User: The target is the bacterial enamine deaminase RidA: MNISSGGDFERIFGYSRAVRVGEHIHVSGTTAREPFRSGDAYEQASAVLSIIETALREAGSSLAAVVRTVTYVTDIKDADLVARAHREAFGDVLPAATMVEVSALLDPKMKVEIEAYAIEK

The starting design is an 89-residue minibinder: MKFDEKFFDYDESYYYYVIESDKGALAFSTNGFFNLDTARPVKVKIEDKEELIKGGIDFFLSLYPKAKNITIREITKEEFIKLLREANQ

Here is the predicted structure of the unmutated complex.
């Protein structure tokens, strides 16, 4: 099952917002859009996690089924802000997690990108 | 984590809106956005009315990009609080 956001980037780059195969759900790397791109990494991460949550619901799942996240930041000094958003979403779920700094994301205003993997029986 | 009504500062909000569609709904105000389907709040402060309306539409479409039959209404503070309470149950 392929879940589409209907965005132009999905068509141009040939990807889905999320893909479900059996119990396994892969949510593509997600970044914030306006109005959150002018916000700090906490505001951006919170918006990102809300988008991921809605994609998981469309796949018949929820944040509770997330077993792994990978977080990409453009400035590692933002780690505490992103961790705050991550804890608000996953504090009762406790997925495996990775956070790394990267040199760039697709737009210079983007401070954080998150991908998620869920297993939903 | 369930939404706590104290998350929003209602005393500093001047504009309240709801977007509804065939896929989902979003309530939002000067002090934040609230997904009515997940009960998930997102804090952001947007004091300009036109910027707030545009931001609400943009965020709604990032949540529900395939939504149809989209309506936007300005609502009272009392209706906004009611929607948040109903979603939080």
């Amino acid at each position: 099952m392929n879940i589409s956001s209907g965005g132009d980037f999905e068509r141009i780059f040939g990807y889905s917002r999320a893909v479900r195969v059996g119990e396994h759900i892969h949510v593509s790397g997600t970044t914030a859009r306006e109005p959150f791109r002018s916000g700090d990494a906490y505001e951006q991460a919170s918006a990102v996690l809300s988008i991921i949550e809605t994609a998981l619901r469309e796949a018949g799942s929820s944040l509770a089924a997330v077993v792994r996240t990978v977080t990409y930041v453009t400035d590692i000094k933002d780690a505490d802000l992103v961790a705050r958003a991550h804890r608000e979403a996953f504090g009762d779920v406790l997925p495996a997690a990775t956070m790394v700094e990267v040199s760039a994301l697709l737009d210079p205003k983007m401070k954080v990108e998150i991908e998620a993997y869920a297993i939903e029986k | 984590m369930k939404f706590d009504e104290k998350f929003f500062d209602y005393d500093e909000s001047y504009y309240y809106y709801v977007i509804e569609s065939d896929k989902g709904a979003l309530a939002f105000s000067t002090n934040g956005f609230f997904n009515l389907d997940t009960a998930r709040p997102v804090k952001v402060k947007i004091e300009d009315k036109e910027e707030l309306i545009k931001g609400g539409i943009d965020f709604f479409l990032s949540l529900y990009p395939k939504a149809k039959n989209i309506t936007i209404r300005e609502i009272t503070k009392e209706e906004f609080i009611k929607l948040l309470r109903e979603a939080n149950q």

Where does it sit?

Reply: It covers a target helix running through S46, A47, S50, I51, E53, T54 and R57, and a neighbouring loop bearing P35 and F36. The binder meets them with its first helix, two strands and nearby loops. Nothing here has been measured: the structures and all effects on binding are computed predictions.

User: Does R40N favour binding or disfavour it?

Reply: It is predicted to disfavour it strongly. On the binder's fourth strand, R40 lies against target S50 and forms a salt bridge with target E53. Asparagine is shorter and neutral, so it probably cannot replace that link. The mutant has no reliable modelled placement.

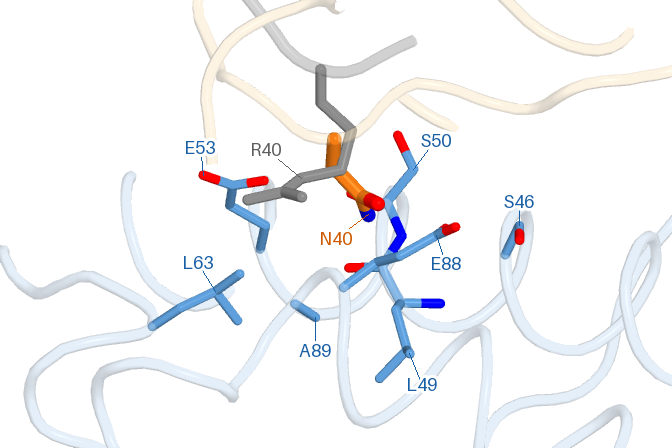
R40N, with the old side chain gray, the new one orange, and target residues including S50 and E53 blue. The close-ups each come from a single predicted structure, whose polar contacts are dashed; the text goes by what most predictions agree on, which may be fewer bonds.

User: Weaker or stronger: the binder with K66Q?

Reply: Neither, by prediction. The loop lysine only grazes target S4 and E58. Glutamine hydrogen-bonds to the backbone of target S4 and rests against S5 and G6, without evident benefit. The starting design remains the parent, meaning the best design so far, on which each mutant is built.

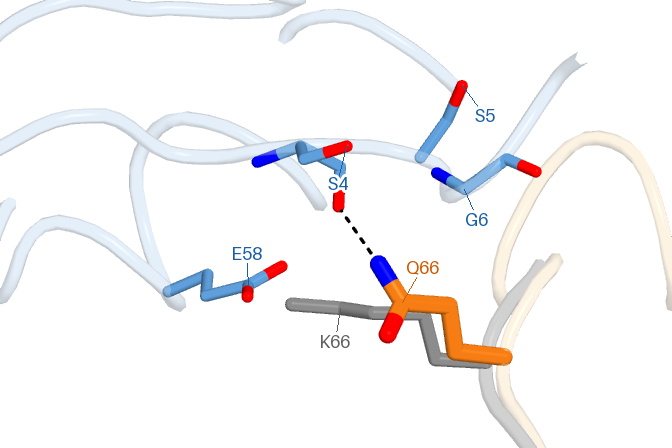
K66Q beside target S4, S5, G6 and E58.

User: If L63R were made, would you call the result a stronger or weaker binder?

Reply: Much weaker, as modelled. Binder L63, in the first helix, sits against target S50 and I51. With arginine, no dependable arrangement emerges, plausibly because a long, charged side chain suits this close, partly nonpolar contact poorly.

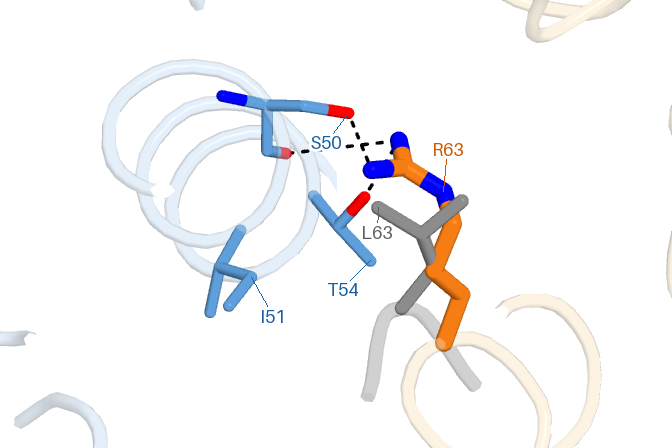
L63R with target S50, I51 and T54.

User: Is the A39G+G55S+S62A mutant a poorer binder than the parent?

Reply: Yes, it is predicted to be poorer. In the parent, strand residue A39 makes no lasting target contact, while in the first helix G55 brushes target P35 and S62 meets target I51. The mutant's placement is uncertain, and no single replacement can be blamed.

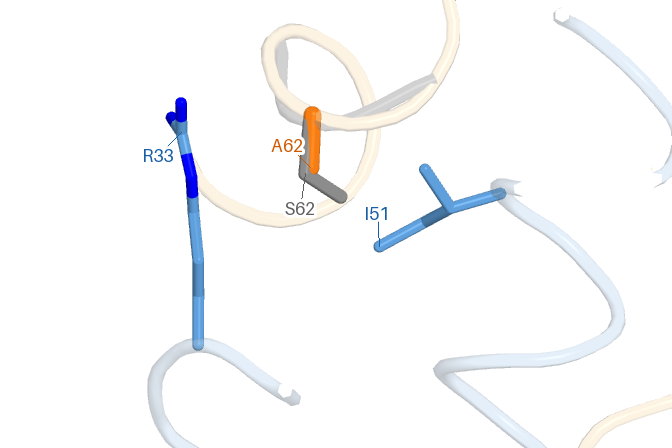
S62A near target R33 and I51.

User: Does D58S favour binding or disfavour it?

Reply: Favours it, in the prediction. The aspartate, in the binder's first helix, hardly reaches target E34, whereas serine hydrogen-bonds to that residue's backbone. Removing a negative charge near a glutamate may also help. D58S joins the parent.

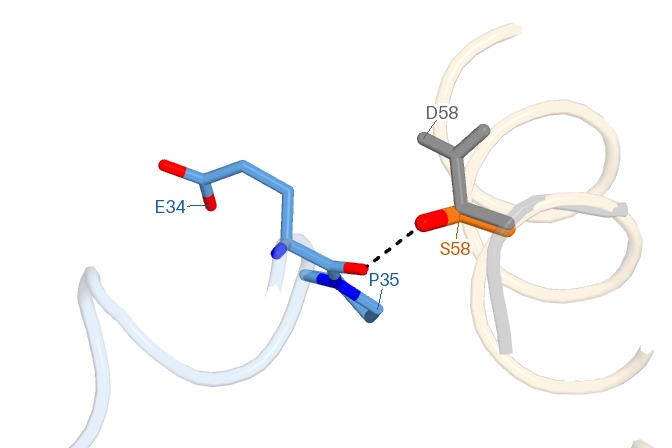
D58S beside target E34 and P35.

User: Weaker or stronger with V42T+V44R+S62F?

Reply: Far weaker is the expectation. Binder T42 keeps valine's contacts with target F36, S46 and A47 and adds a hydrogen bond to S50. Binder R44 still meets target F36, also touching G39 and bonding to the P35 backbone. Binder F62 reaches target R33 as well as I51.

Elsewhere, binder K66 gains a salt bridge to target E58, but binder R40, F59 and K66 lose their packing against target E53, A47 and S4, respectively. The added bulk may disturb the existing fit.

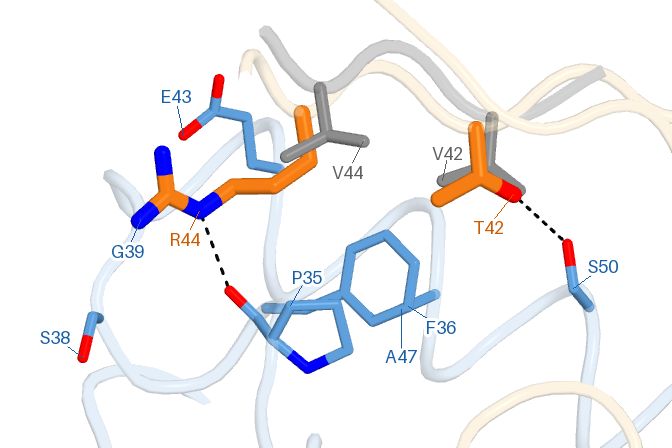
V42T and V44R among target P35, F36, G39, A47 and S50.

User: Would T38K+G55W+F59I give a stronger or weaker binder?

Reply: A much weaker one, as computed. In the parent, loop residue T38 touches target E53, G55 skims target P35, and F59 lies against target F36 and A47. The mutant cannot be placed with confidence. Crowding by tryptophan or loss of the phenylalanine ring could contribute, but their effects are not separated.

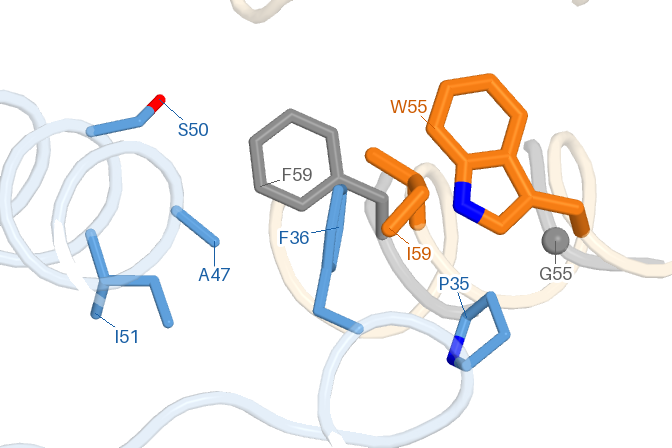
F59I and G55W near target P35, F36 and A47.

User: Is the D37W mutant a poorer binder than the parent?

Reply: Yes, far poorer by prediction. The binder's loop aspartate scarcely meets target R57. Tryptophan lies against target T54 and R57, and its backbone hydrogen-bonds to R57. These added contacts do not explain the decline.

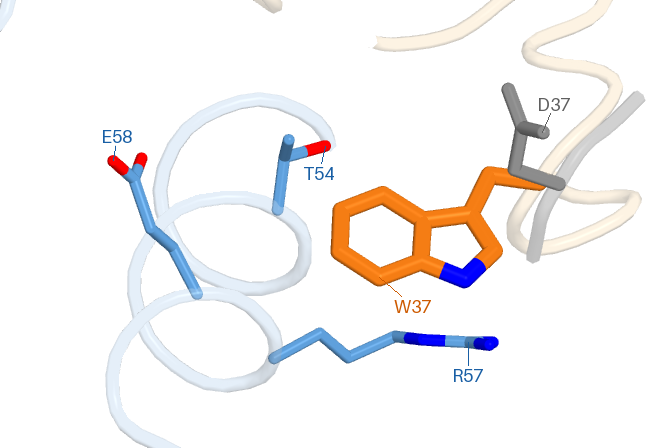
D37W with target T54, R57 and E58.

User: Does V44A favour binding or disfavour it?

Reply: It is predicted to favour it. Both valine and alanine at this binder loop position touch target F36, so the contacts offer no clear reason. Perhaps the smaller side chain accommodates the ring more easily. The parent now carries V44A+D58S.

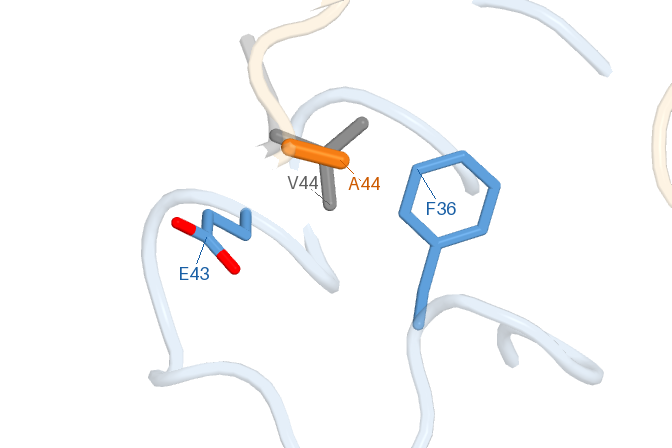
V44A beside target F36 and E43.

User: Weaker or stronger: the binder with F59E?

Reply: Much weaker, in the model. Binder F59 extends from the first helix onto target F36 and A47. Glutamate would put a charge against those nonpolar side chains, a likely reason that no convincing complex appears.

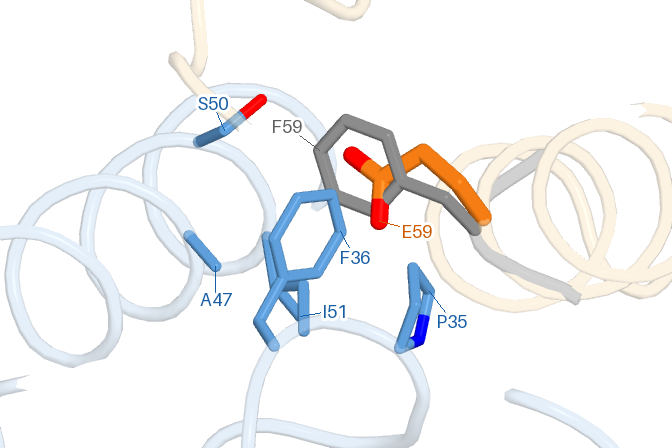
F59E facing target F36, A47 and I51.

User: If R40M were made, would the binder be stronger or weaker?

Reply: Weaker, as predicted. Methionine keeps the contact with target S50 and reaches the target's L49 and L63, while binder K66 gains a hydrogen bond to the backbone of target S4. The salt bridge to target E53 disappears, however, and the new contacts apparently do not make up for it.

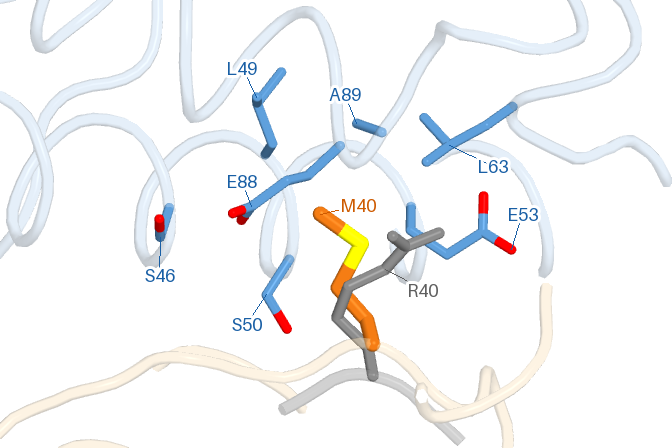
R40M among target L49, S50, E53 and L63.

User: Is T38Y+S58Q+F59H a poorer binder than the parent?

Reply: Yes, it is expected to be much poorer. In the parent, T38 hydrogen-bonds to target E53, S58 bonds to the backbone of target E34, and F59 covers target F36 and A47. The mutant has no trustworthy placement, and disruption of any of these could be responsible.

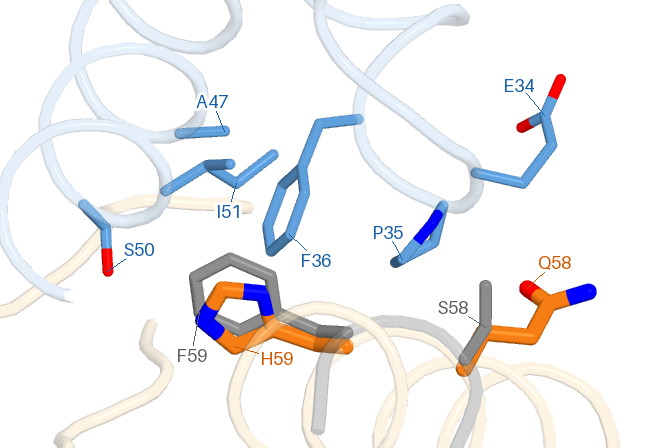
F59H and S58Q near target E34, F36 and A47.

User: Does S62Y favour binding or disfavour it?

Reply: Disfavours it heavily, by prediction. Serine sits against target I51, whereas tyrosine lies against target R33 and hydrogen-bonds to it. Binder R40 gains contact with target A89, but binder F59 loses target A47, and binder L63 loses its backbone hydrogen bond to target T54. The large ring may shift the binder's helix.

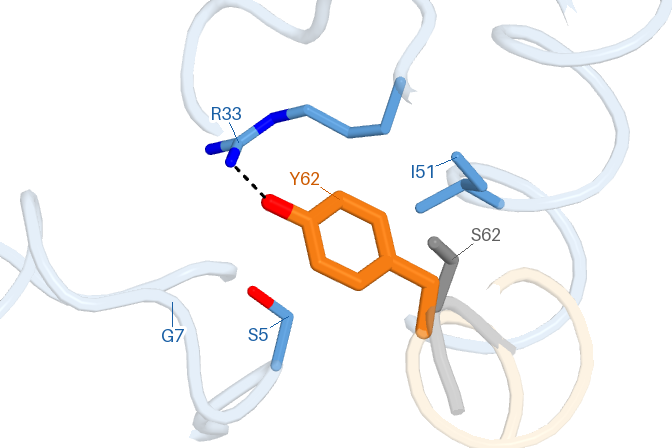
S62Y with target R33 and I51.

User: Weaker or stronger with L63I?

Reply: Far weaker, as modelled. Isoleucine retains leucine's contacts with target S50 and I51 and the backbone hydrogen bond to T54, but no longer packs against T54. Binder F59 also picks up target S50. These changes look small for such a drop; branching next to the backbone may fit this helical position poorly.

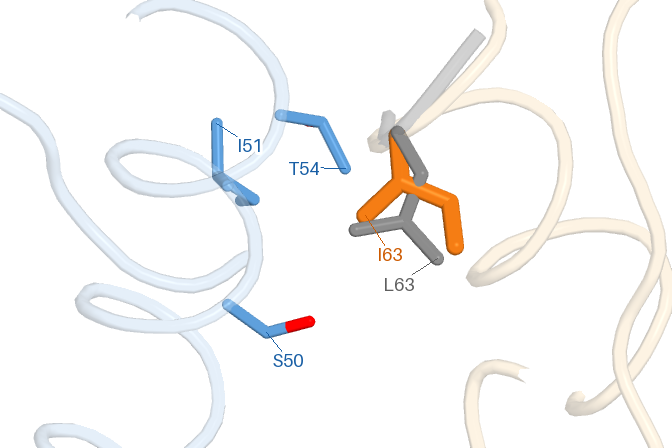
L63I beside target S50, I51 and T54.

User: Would you call L61K+S62A+K77M a stronger or weaker binder?

Reply: Stronger, according to the prediction. Binder A62 touches target I51 as serine did, L61K gives up a glancing contact with target S5, and position 77, in the binder's second helix, has no persistent contact either way. Alanine may suit both the helix and its nonpolar partner, but S62A was also in an earlier mutant that fared worse, so the credit cannot be assigned. All three replacements enter the parent.

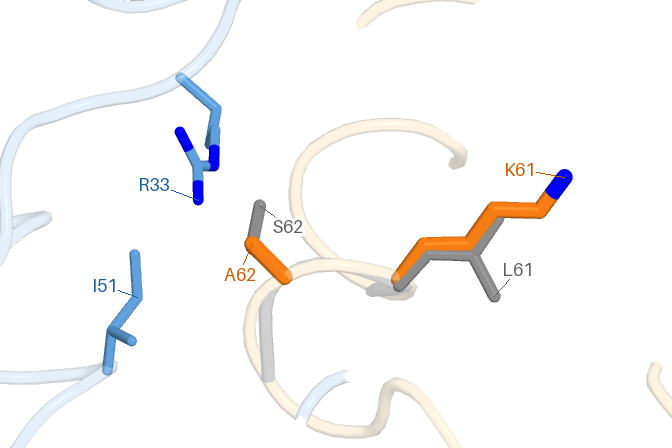
S62A and L61K, shown with target R33 and I51.

User: Is the A62R mutant a poorer binder than the parent?

Reply: No, it is predicted to be about equivalent. Arginine keeps target I51, hydrogen-bonds to the backbone of target T31, and bonds through its own backbone to target R17. It also lies against the positively charged target R33, and binder K66 loses target S4. Gains and penalties may cancel, and the parent keeps alanine.

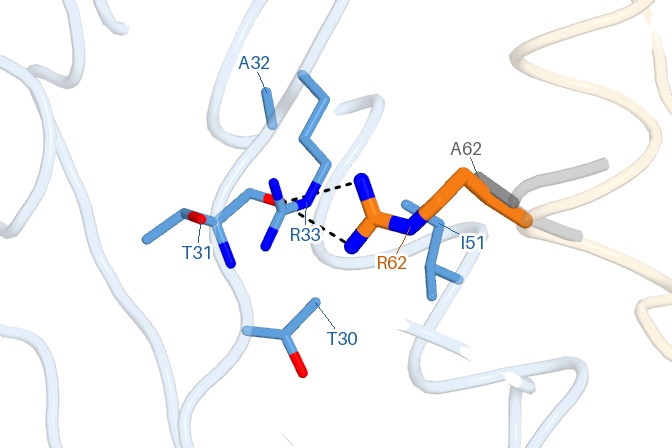
A62R among target T31, R33 and I51.

User: Does R40M+I46K+A62I favour binding or disfavour it?

Reply: Strongly disfavours it, as computed. The parent's R40 pairs with target E53, its loop residue I46 rests on target P35, and its A62 meets target I51. The mutant's position is unresolved. R40M alone was unfavourable in an earlier parent and probably contributes, but the other replacements are not isolated.

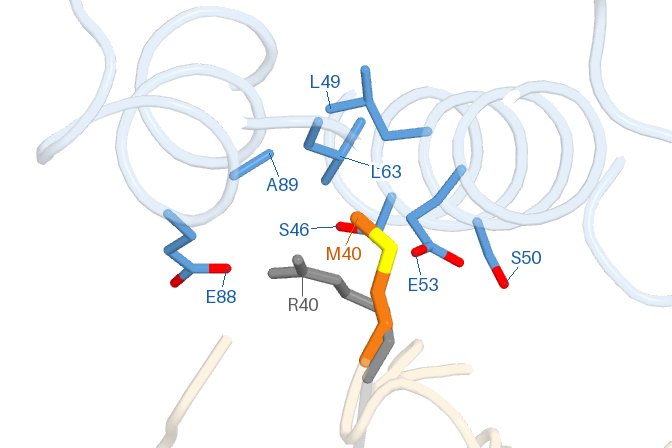
R40M near target S50 and E53.

User: Weaker or stronger: the binder with E51K?

Reply: Neither, the model suggests. This position in the binder's first helix has no sustained target contact with either charge, which may explain the tolerance. Binder A62 gains contact with target R33, while binder K66 loses target S4. The parent is unchanged.

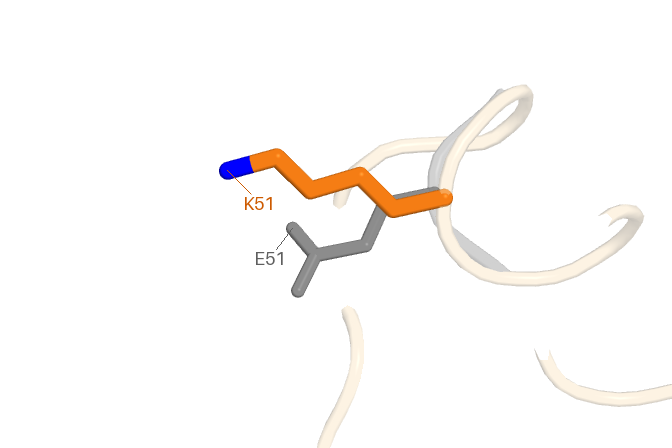
E51K, with no target residue close enough to be drawn.

User: Which design is best overall?

Reply: The one with V44A+D58S+L61K+S62A+K77M, which has a confidently modelled interface and is predicted to bind far better than the start: MKFDEKFFDYDESYYYYVIESDKGALAFSTNGFFNLDTARPVKAKIEDKEELIKGGISFFKALYPKAKNITIREITMEEFIKLLREANQ

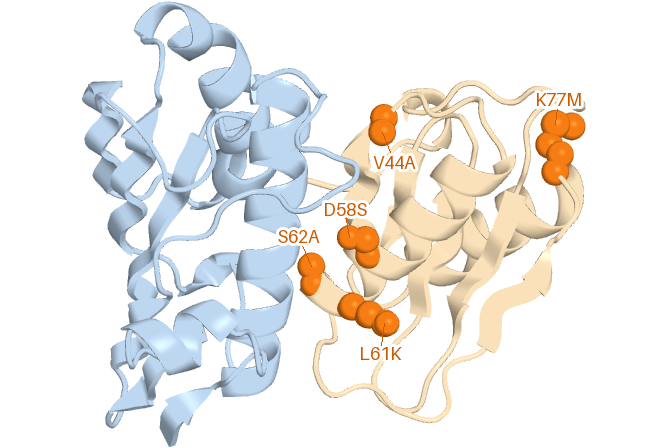
The final complex, with the target pale blue, the binder pale orange and the side chains that differ from the start as orange spheres.

User: What does this target want from a binder?

Reply: The predictions favour a closely fitted nonpolar centre: binder F59 against target F36, A47 and I51, and binder L63 against target S50, I51 and T54. Binder F33, V42 and I46 add cover around target P35 and F36, though none is replaced alone. Beside that centre, they favour arginine at binder position 40 for the salt bridge to target E53, serine at 58 for the backbone of target E34, and a small alanine at 44 beside target F36. Binder position 62 accepts alanine or flexible arginine, but fares badly with tyrosine.

They argue against charge at binder positions 59 and 63, isoleucine at 63, tryptophan at 37, and giving up the R40 salt bridge. Extra contacts alone do not ensure better predicted binding, especially when established ones are lost.